Mutating a nanobody against the UPF0237 protein CME06_16130

An aspartate on a helix was the landmark of this site on CME06_16130, a UPF0237 protein from the FCB group. Beside it lay a threonine-bearing loop and a second helix.

Target sequence: MSHRVIITALGRNAPGIASGVTGALADVGADILDMSQTLLGDFFTMIIVADLSTATIDFGMVQEHLADRGVELGVRIVAQHEDVFRYMHRI

Starting nanobody: QVKLEESGGGLVQAGGSLRLSCAASGRTSSIRNEGWFRQTPGKERELVAAIIFRGGGTHYADSVKGRFTISRDNAKSTVYLQMNSLKPEDTAVYYCAAYDSYYRRRYWGPGTQVTVSS

Backbone model:
């Protein structure tokens, strides 16, 4: 099973979103391998590639934690297995 | 460094209960979560339950949902696993693990044996 996940965060830009998203990954023990963020007008966008091999909890629990943290930050945070992400986006 | 010590393991009859404790000591300020894993010979360690310190979210393996409860006493730096309605298949060495965000690694206790007899 792949331990790699793709995290996307989208929402209205506000101070502290980037640190909040990366902090949420630290909460669960996910290791960030690469990330890119872009401000598109008033919107915050971020893509993260992370490794869950050090995570204490499984993928479903990671998704739940990130979603809850996204609500607190005012952004939508979604995690997908890398394999599922590639399939869904035909890449 | 962080030191983890499990306690509360032992022999119990099927249907019985046990409470495991994991005491954390040392530099615990960067611990972001703790969990319980178990292992039987010849198999990989599997997650049983975890608690995420921010927000207190708890998570369980399907095999223990409704029977096991993880909780945390912040004042004592101790995490507990209450195991009810124990089954022989719960027999394993139980390990406490903690994720340290400073070192970006999981740390493990030495393990405690839980044996459930029929």
């Amino acid at each position: 099973m792949s331990h790699r996940v793709i995290i996307t965060a989208l929402g209205r830009n506000a101070p502290g979103i980037a640190s909040g998203v990366t902090g949420a990954l630290a909460d669960v023990g996910a290791d960030i391998l690469d990330m890119s963020q872009t401000l598109l007008g008033d919107f915050f966008t971020m893509i993260i590639v992370a490794d869950l091999s050090t995570a204490t909890i499984d993928f479903g629990m990671v998704q739940e934690h990130l979603a809850d943290r996204g609500v607190e930050l005012g952004v939508r945070i979604v995690a997908q297995h890398e394999d599922v992400f590639r399939y869904m986006h035909r890449i | 460094q962080v030191k983890l010590e499990e306690s509360g393991g032992g022999l119990v009859q099927a249907g019985g209960s046990l409470r495991l404790s994991c005491a954390a000591s040392g530099r615990t300020s960067s611990i972001r979560n703790e969990g319980w894993f178990r292992q039987t010979p010849g198999k990989e360690r599997e997650l049983v339950a975890a608690i995420i310190f921010r927000g207190g979210g708890t998570h369980y393996a399907d095999s223990v949902k409704g029977r096991f409860t993880i909780s945390r006493d912040n004042a004592k730096s101790t995490v507990y696993l209450q195991m009810n309605s124990l089954k022989p298949e719960d027999t394993a060495v139980y390990y406490c693990a903690a994720y340290d965000s400073y070192y970006r690694r999981r740390y493990w206790g030495p393990g405690t044996q839980v044996t459930v007899s029929s």

All structures and binding outcomes here were computed, and none was measured. Each step mutated the parent sequence, meaning the best design up to that point.

1. G35D and Y99H changed a CDR1 glycine that grazed target T56 and a CDR3 tyrosine resting on target G29. The binder with both was predicted to underperform the parent sequence badly. It could not be placed reliably on the target, and either a crowded carboxylate or the loss of the tyrosine might have been responsible.

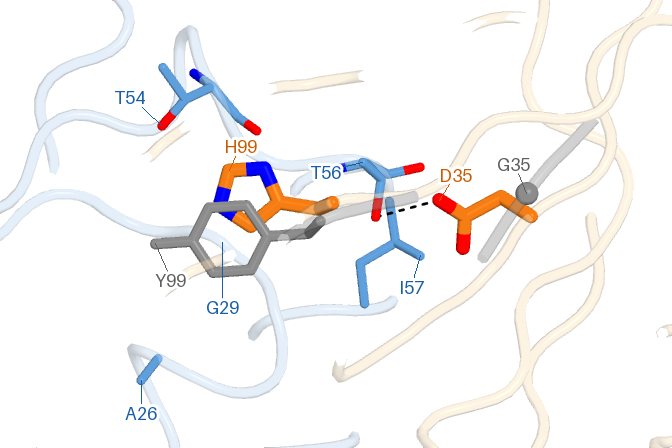
Binder G35D and Y99H near target G29 and T56, with old side chains gray, new ones orange and target residues blue. Here and below, any dashes link polar atoms that lie close in one sampled model; only those that persist from model to model count as bonds in the text.

2. R32H and R54F replaced two arginines lying against target D27. R32, in CDR1, formed a salt bridge with it and contacted target G23 and A26, while R54, in CDR2, sat near the like charge of target R69. Introducing the pair sharply lowered predicted binding. No dependable complex emerged, perhaps because D27 had lost both cationic partners.

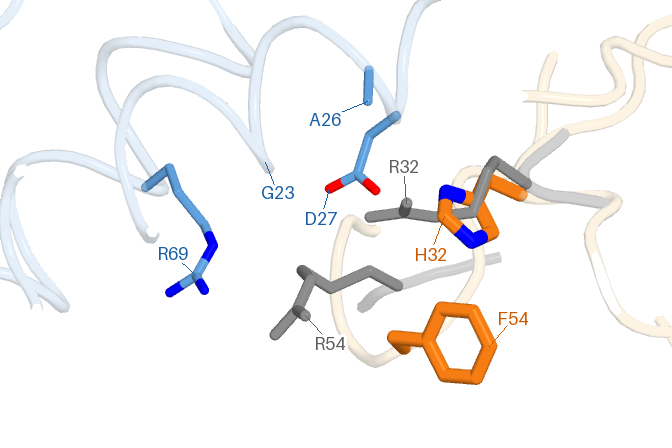
Binder R32H and R54F near target G23, A26, D27 and R69.

3. Y99L alone exchanged the ring on target G29 for a branched aliphatic side chain. With it in place, the modeled binder fell far short of the parent sequence, and its placement was uncertain. Glycine leaves the backbone exposed, and a flat ring probably covered that surface better than leucine could.

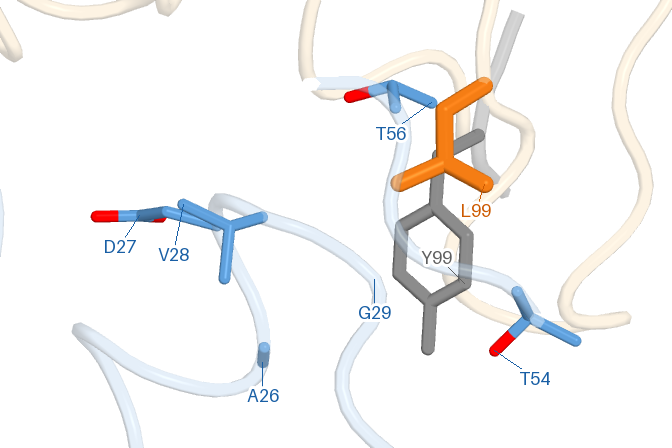
Binder Y99L near target A26, G29 and T54.

4. H59Y enlarged a CDR2 ring that lay against target I57 and M61. Upon this mutation, the complex was predicted to form more readily, and the variant became the parent sequence. Tyrosine kept the same partners, plausibly covering these hydrophobic residues more fully, and binder R54 now leaned on target R69.

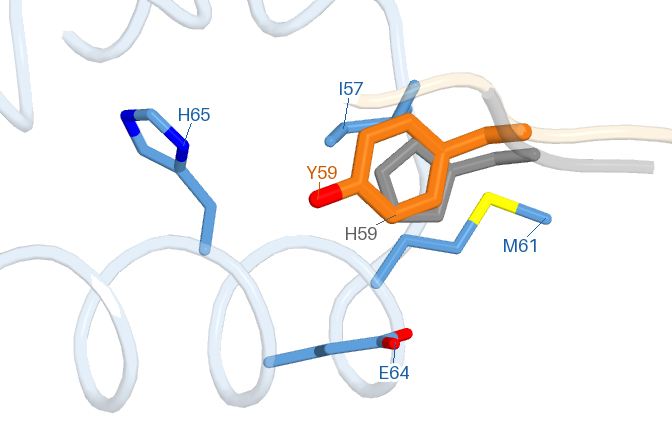
Binder H59Y near target I57, M61, E64 and H65.

5. N33S came with R105Q. In CDR1, N33 hydrogen-bonded to target T56 and the backbone of target D27, whereas R105 in CDR3 had no lasting contact. The modeled complex suggested much looser binding than with the parent sequence. Serine kept both hydrogen bonds, glutamine stayed unengaged, and binder Y99 reached target T54. However, binder R54 lost a salt bridge to D27 and its contact with target R69, a possible cause that could not be assigned to either mutation.

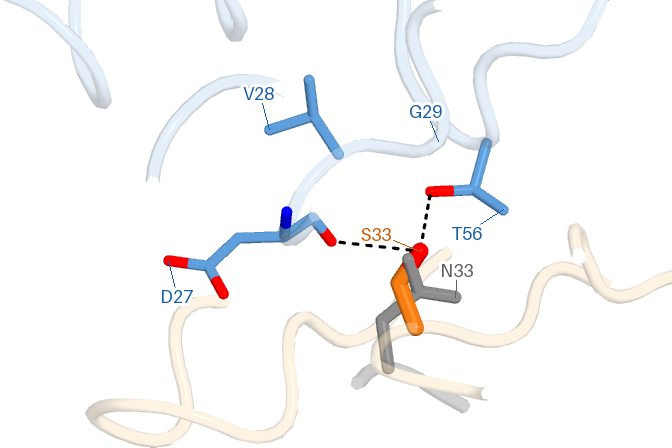
Binder N33S near target D27 and T56.

6. Y59H restored histidine over target I57 and M61, and S101G removed a CDR3 side chain that brushed target A26. Predicted affinity stood below that of the parent sequence. Histidine kept its partners and hydrogen-bonded to target E64, but glycine made no stable contact and binder R54 left target R69. Reversing step 4 probably accounted for at least part of the loss.

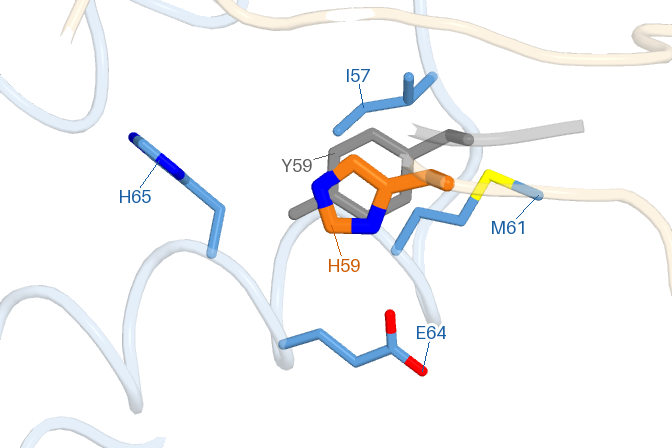
Binder Y59H near target I57, M61, E64 and H65.

7. Y99K and R106L changed the ring on target G29 and a CDR3 arginine hydrogen-bonded to target T56 and the backbone of T54. The binder with both was predicted to be far weaker than the parent sequence. With no trustworthy complex to inspect, I could only suspect that the lost ring, the lost hydrogen-bond donor or both had loosened CDR3.

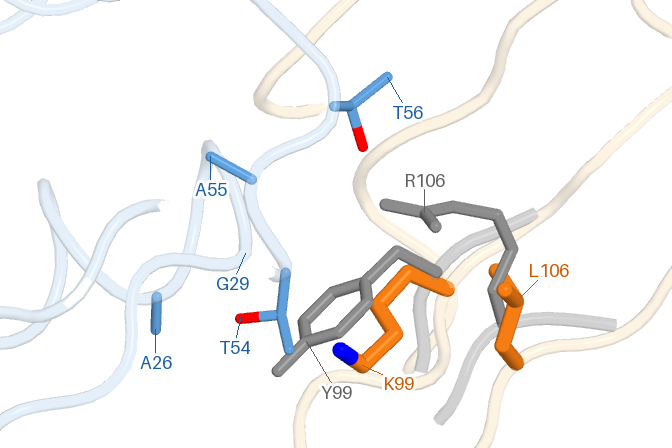
Binder Y99K and R106L, laid onto the earlier design's pose, near target G29, T54 and T56.

8. R32T, N33L and I52F altered three residues surrounding target D27. R32 supplied a salt bridge, N33 bonded to its backbone, and I52 in CDR2 touched it along with target V28 and H65. Introducing all three greatly lowered computed binding and left the arrangement unresolved. Lost polar contacts and crowding by phenylalanine were both plausible causes.

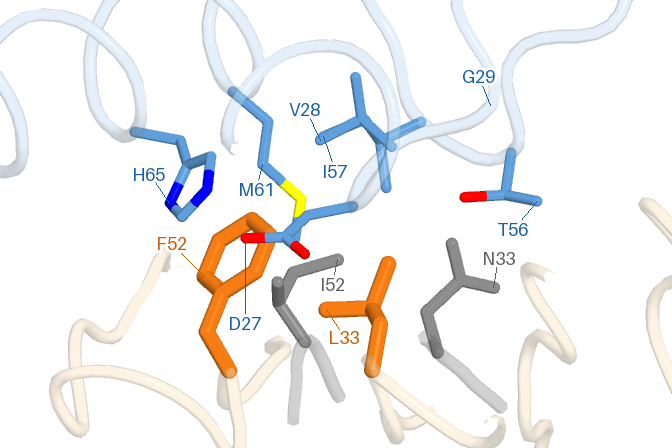
Binder I52F and N33L near target D27, V28, T56 and H65.

9. N33S, at the position bonded to target D27 and T56, was now paired with G57V, at a CDR2 glycine with no regular partner. With these in place, the binder outperformed the parent sequence in the prediction, and both were carried forward. Serine again preserved the hydrogen bonds, while valine settled against target H65. Binder Y59 gained a hydrogen bond to that histidine, and binder Y99 and R106 closed against target T54. Given step 5, the valine was the likelier source of the gain, although it was never tested alone.

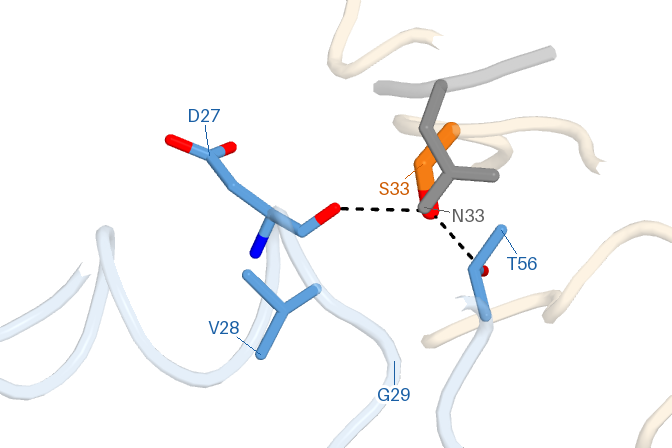
Binder N33S beside target D27, V28, G29 and T56.

10. Y59R replaced the tyrosine that now spanned target I57, M61 and H65. Upon this mutation, the modeled complex formed far less readily. Arginine kept M61 and made salt bridges to target E64 and D68, but gave up I57 and H65, and binder R106 lost its bond to the backbone of target T54. Charge pairs, which compete with water, apparently could not replace a well-seated ring.

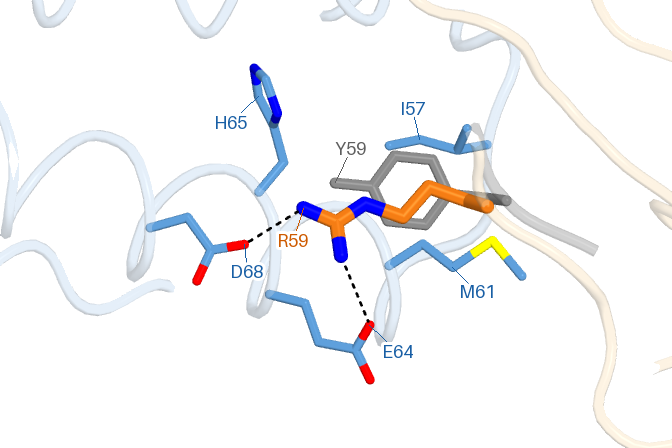
Binder Y59R near target I57, M61, E64, H65 and D68.

11. R106Y removed the arginine that hydrogen-bonded to the backbone of target S53, T54 and A55. The modeling suggested far looser binding than with the parent sequence and gave no convincing placement. A rigid phenol probably could not serve several backbone carbonyls as a flexible, cationic donor could.

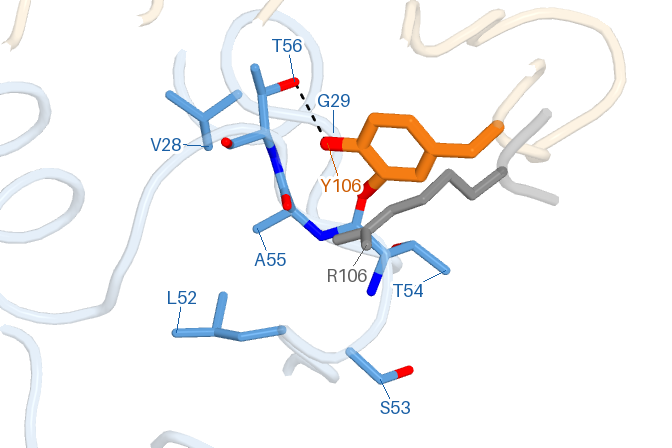
Binder R106Y near target S53, T54, A55 and T56.

12. R104G removed a CDR3 side chain that formed a salt bridge with D31 on a target strand. Expected affinity stood far below that of the parent sequence. Glycine offered no replacement contact, so the charge pair probably mattered, although added loop flexibility may have contributed.

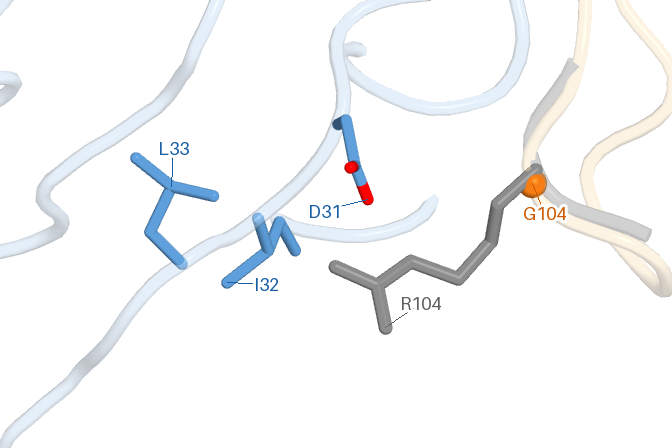
Binder R104G near target D31, I32 and L33.

13. G56D in CDR2 and Y103T in CDR3 changed residues without persistent contacts, while R106K changed the arginine holding the target backbone from S53 to A55. The binder with all three was predicted to outbind the parent sequence and replaced it. Lysine bonded to S53 and A55 and lay against T54, while the other two residues stayed unengaged. Lysine thus seemed an adequate donor, but the contacts did not explain the gain or single out a mutation.

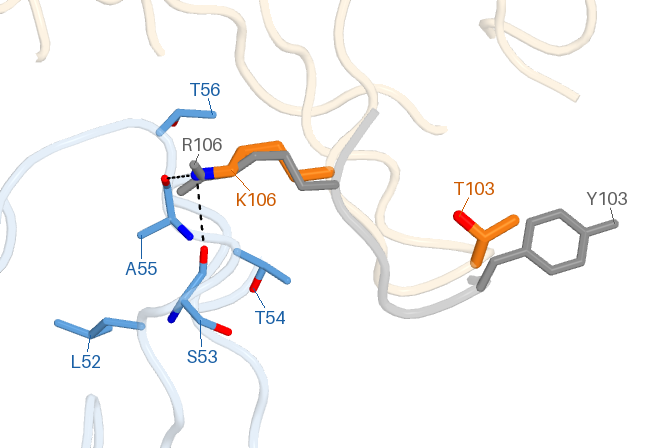
Binder R106K and Y103T, with target S53, T54 and A55.

14. S101G, now alone, removed the serine that skimmed target A26. Introducing it lowered predicted binding. Glycine found no partner, and binder V57 lost contact with target H65. The serine may have helped hold CDR3 in shape, which would also fit step 6.

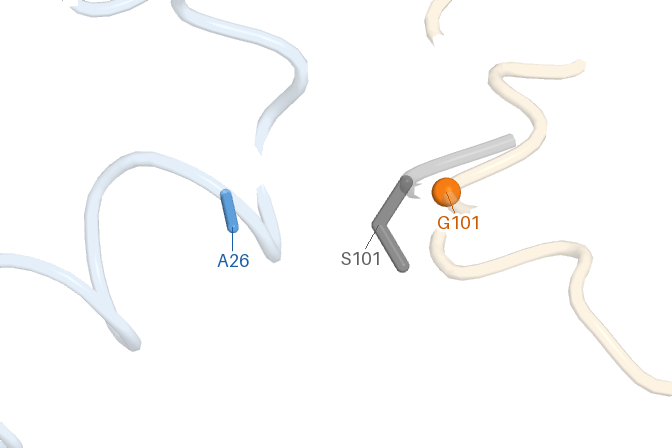
Binder S101G near target A26.

15. A50L enlarged a CDR2 alanine that only just reached target T56 and I57. With leucine in place, the modeled binder greatly underperformed the parent sequence. Leucine pressed against both residues, and binder R32 gained contacts with target G23, but binder S33 lost its hold on T56 and framework L47 left target D58. The extra bulk probably wedged the neighboring contacts apart.

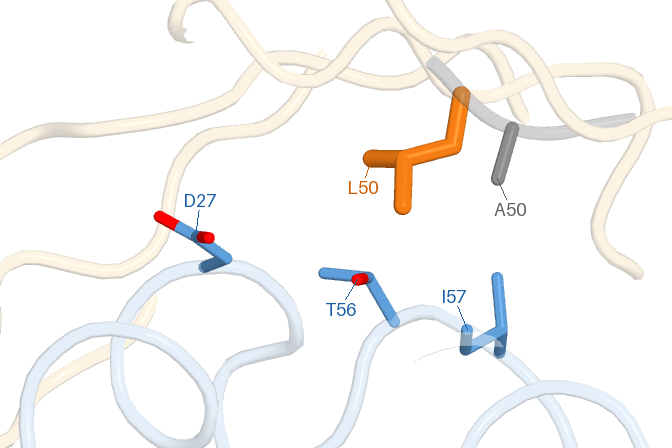
Binder A50L near target D27, T56 and I57.

16. E34V replaced a CDR1 glutamate in marginal contact with target T56. Predicted affinity stood about level with that of the parent sequence, which was retained. Valine touched T56 just as lightly, suggesting that neither side chain contributed much to the interface.

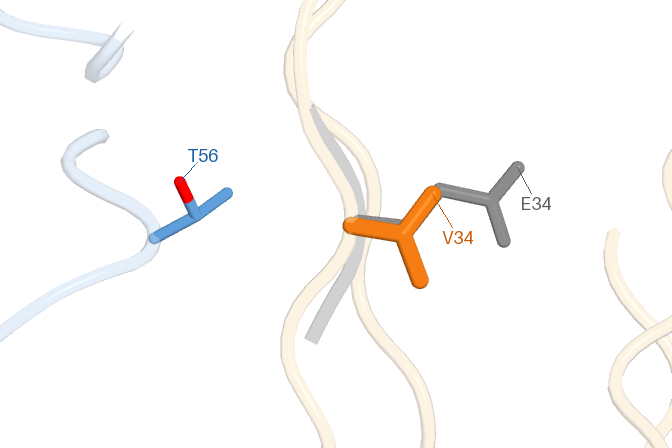
Binder E34V near target T56.

The best design came from step 13 and carried N33S, G56D, G57V, H59Y, Y103T and R106K. It was predicted to bind far better than the starting nanobody, with a confidently modeled interface.

Final sequence: QVKLEESGGGLVQAGGSLRLSCAASGRTSSIRSEGWFRQTPGKERELVAAIIFRGDVTYYADSVKGRFTISRDNAKSTVYLQMNSLKPEDTAVYYCAAYDSYTRRKYWGPGTQVTVSS

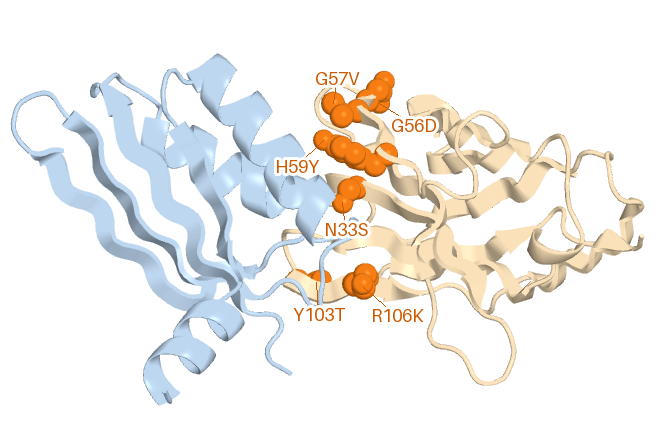
The whole final complex, with the target pale blue, the binder pale orange and side chains that differ from the start as orange spheres.

Around target D27, the predictions favored keeping the binder's arginines at 32 and 54 and isoleucine at 52, with a small polar residue at 33 linking the D27 backbone to target T56. These positions were only ever mutated in combination. Over target I57, M61 and H65, they favored tyrosine at binder 59 above histidine or arginine, flanked in the best design by the binder's hydrophobic L47 and V57. In CDR3, they favored tyrosine at 99 over target G29, arginine at 104 for target D31, and lysine or arginine at 106 for the backbone of the target loop from S53 to A55.

The changes to avoid in the binder, by the same predictions, were added bulk at 50, glycine at 101 or 104, leucine at 99, tyrosine at 106, and trading the ring at 59 for salt bridges.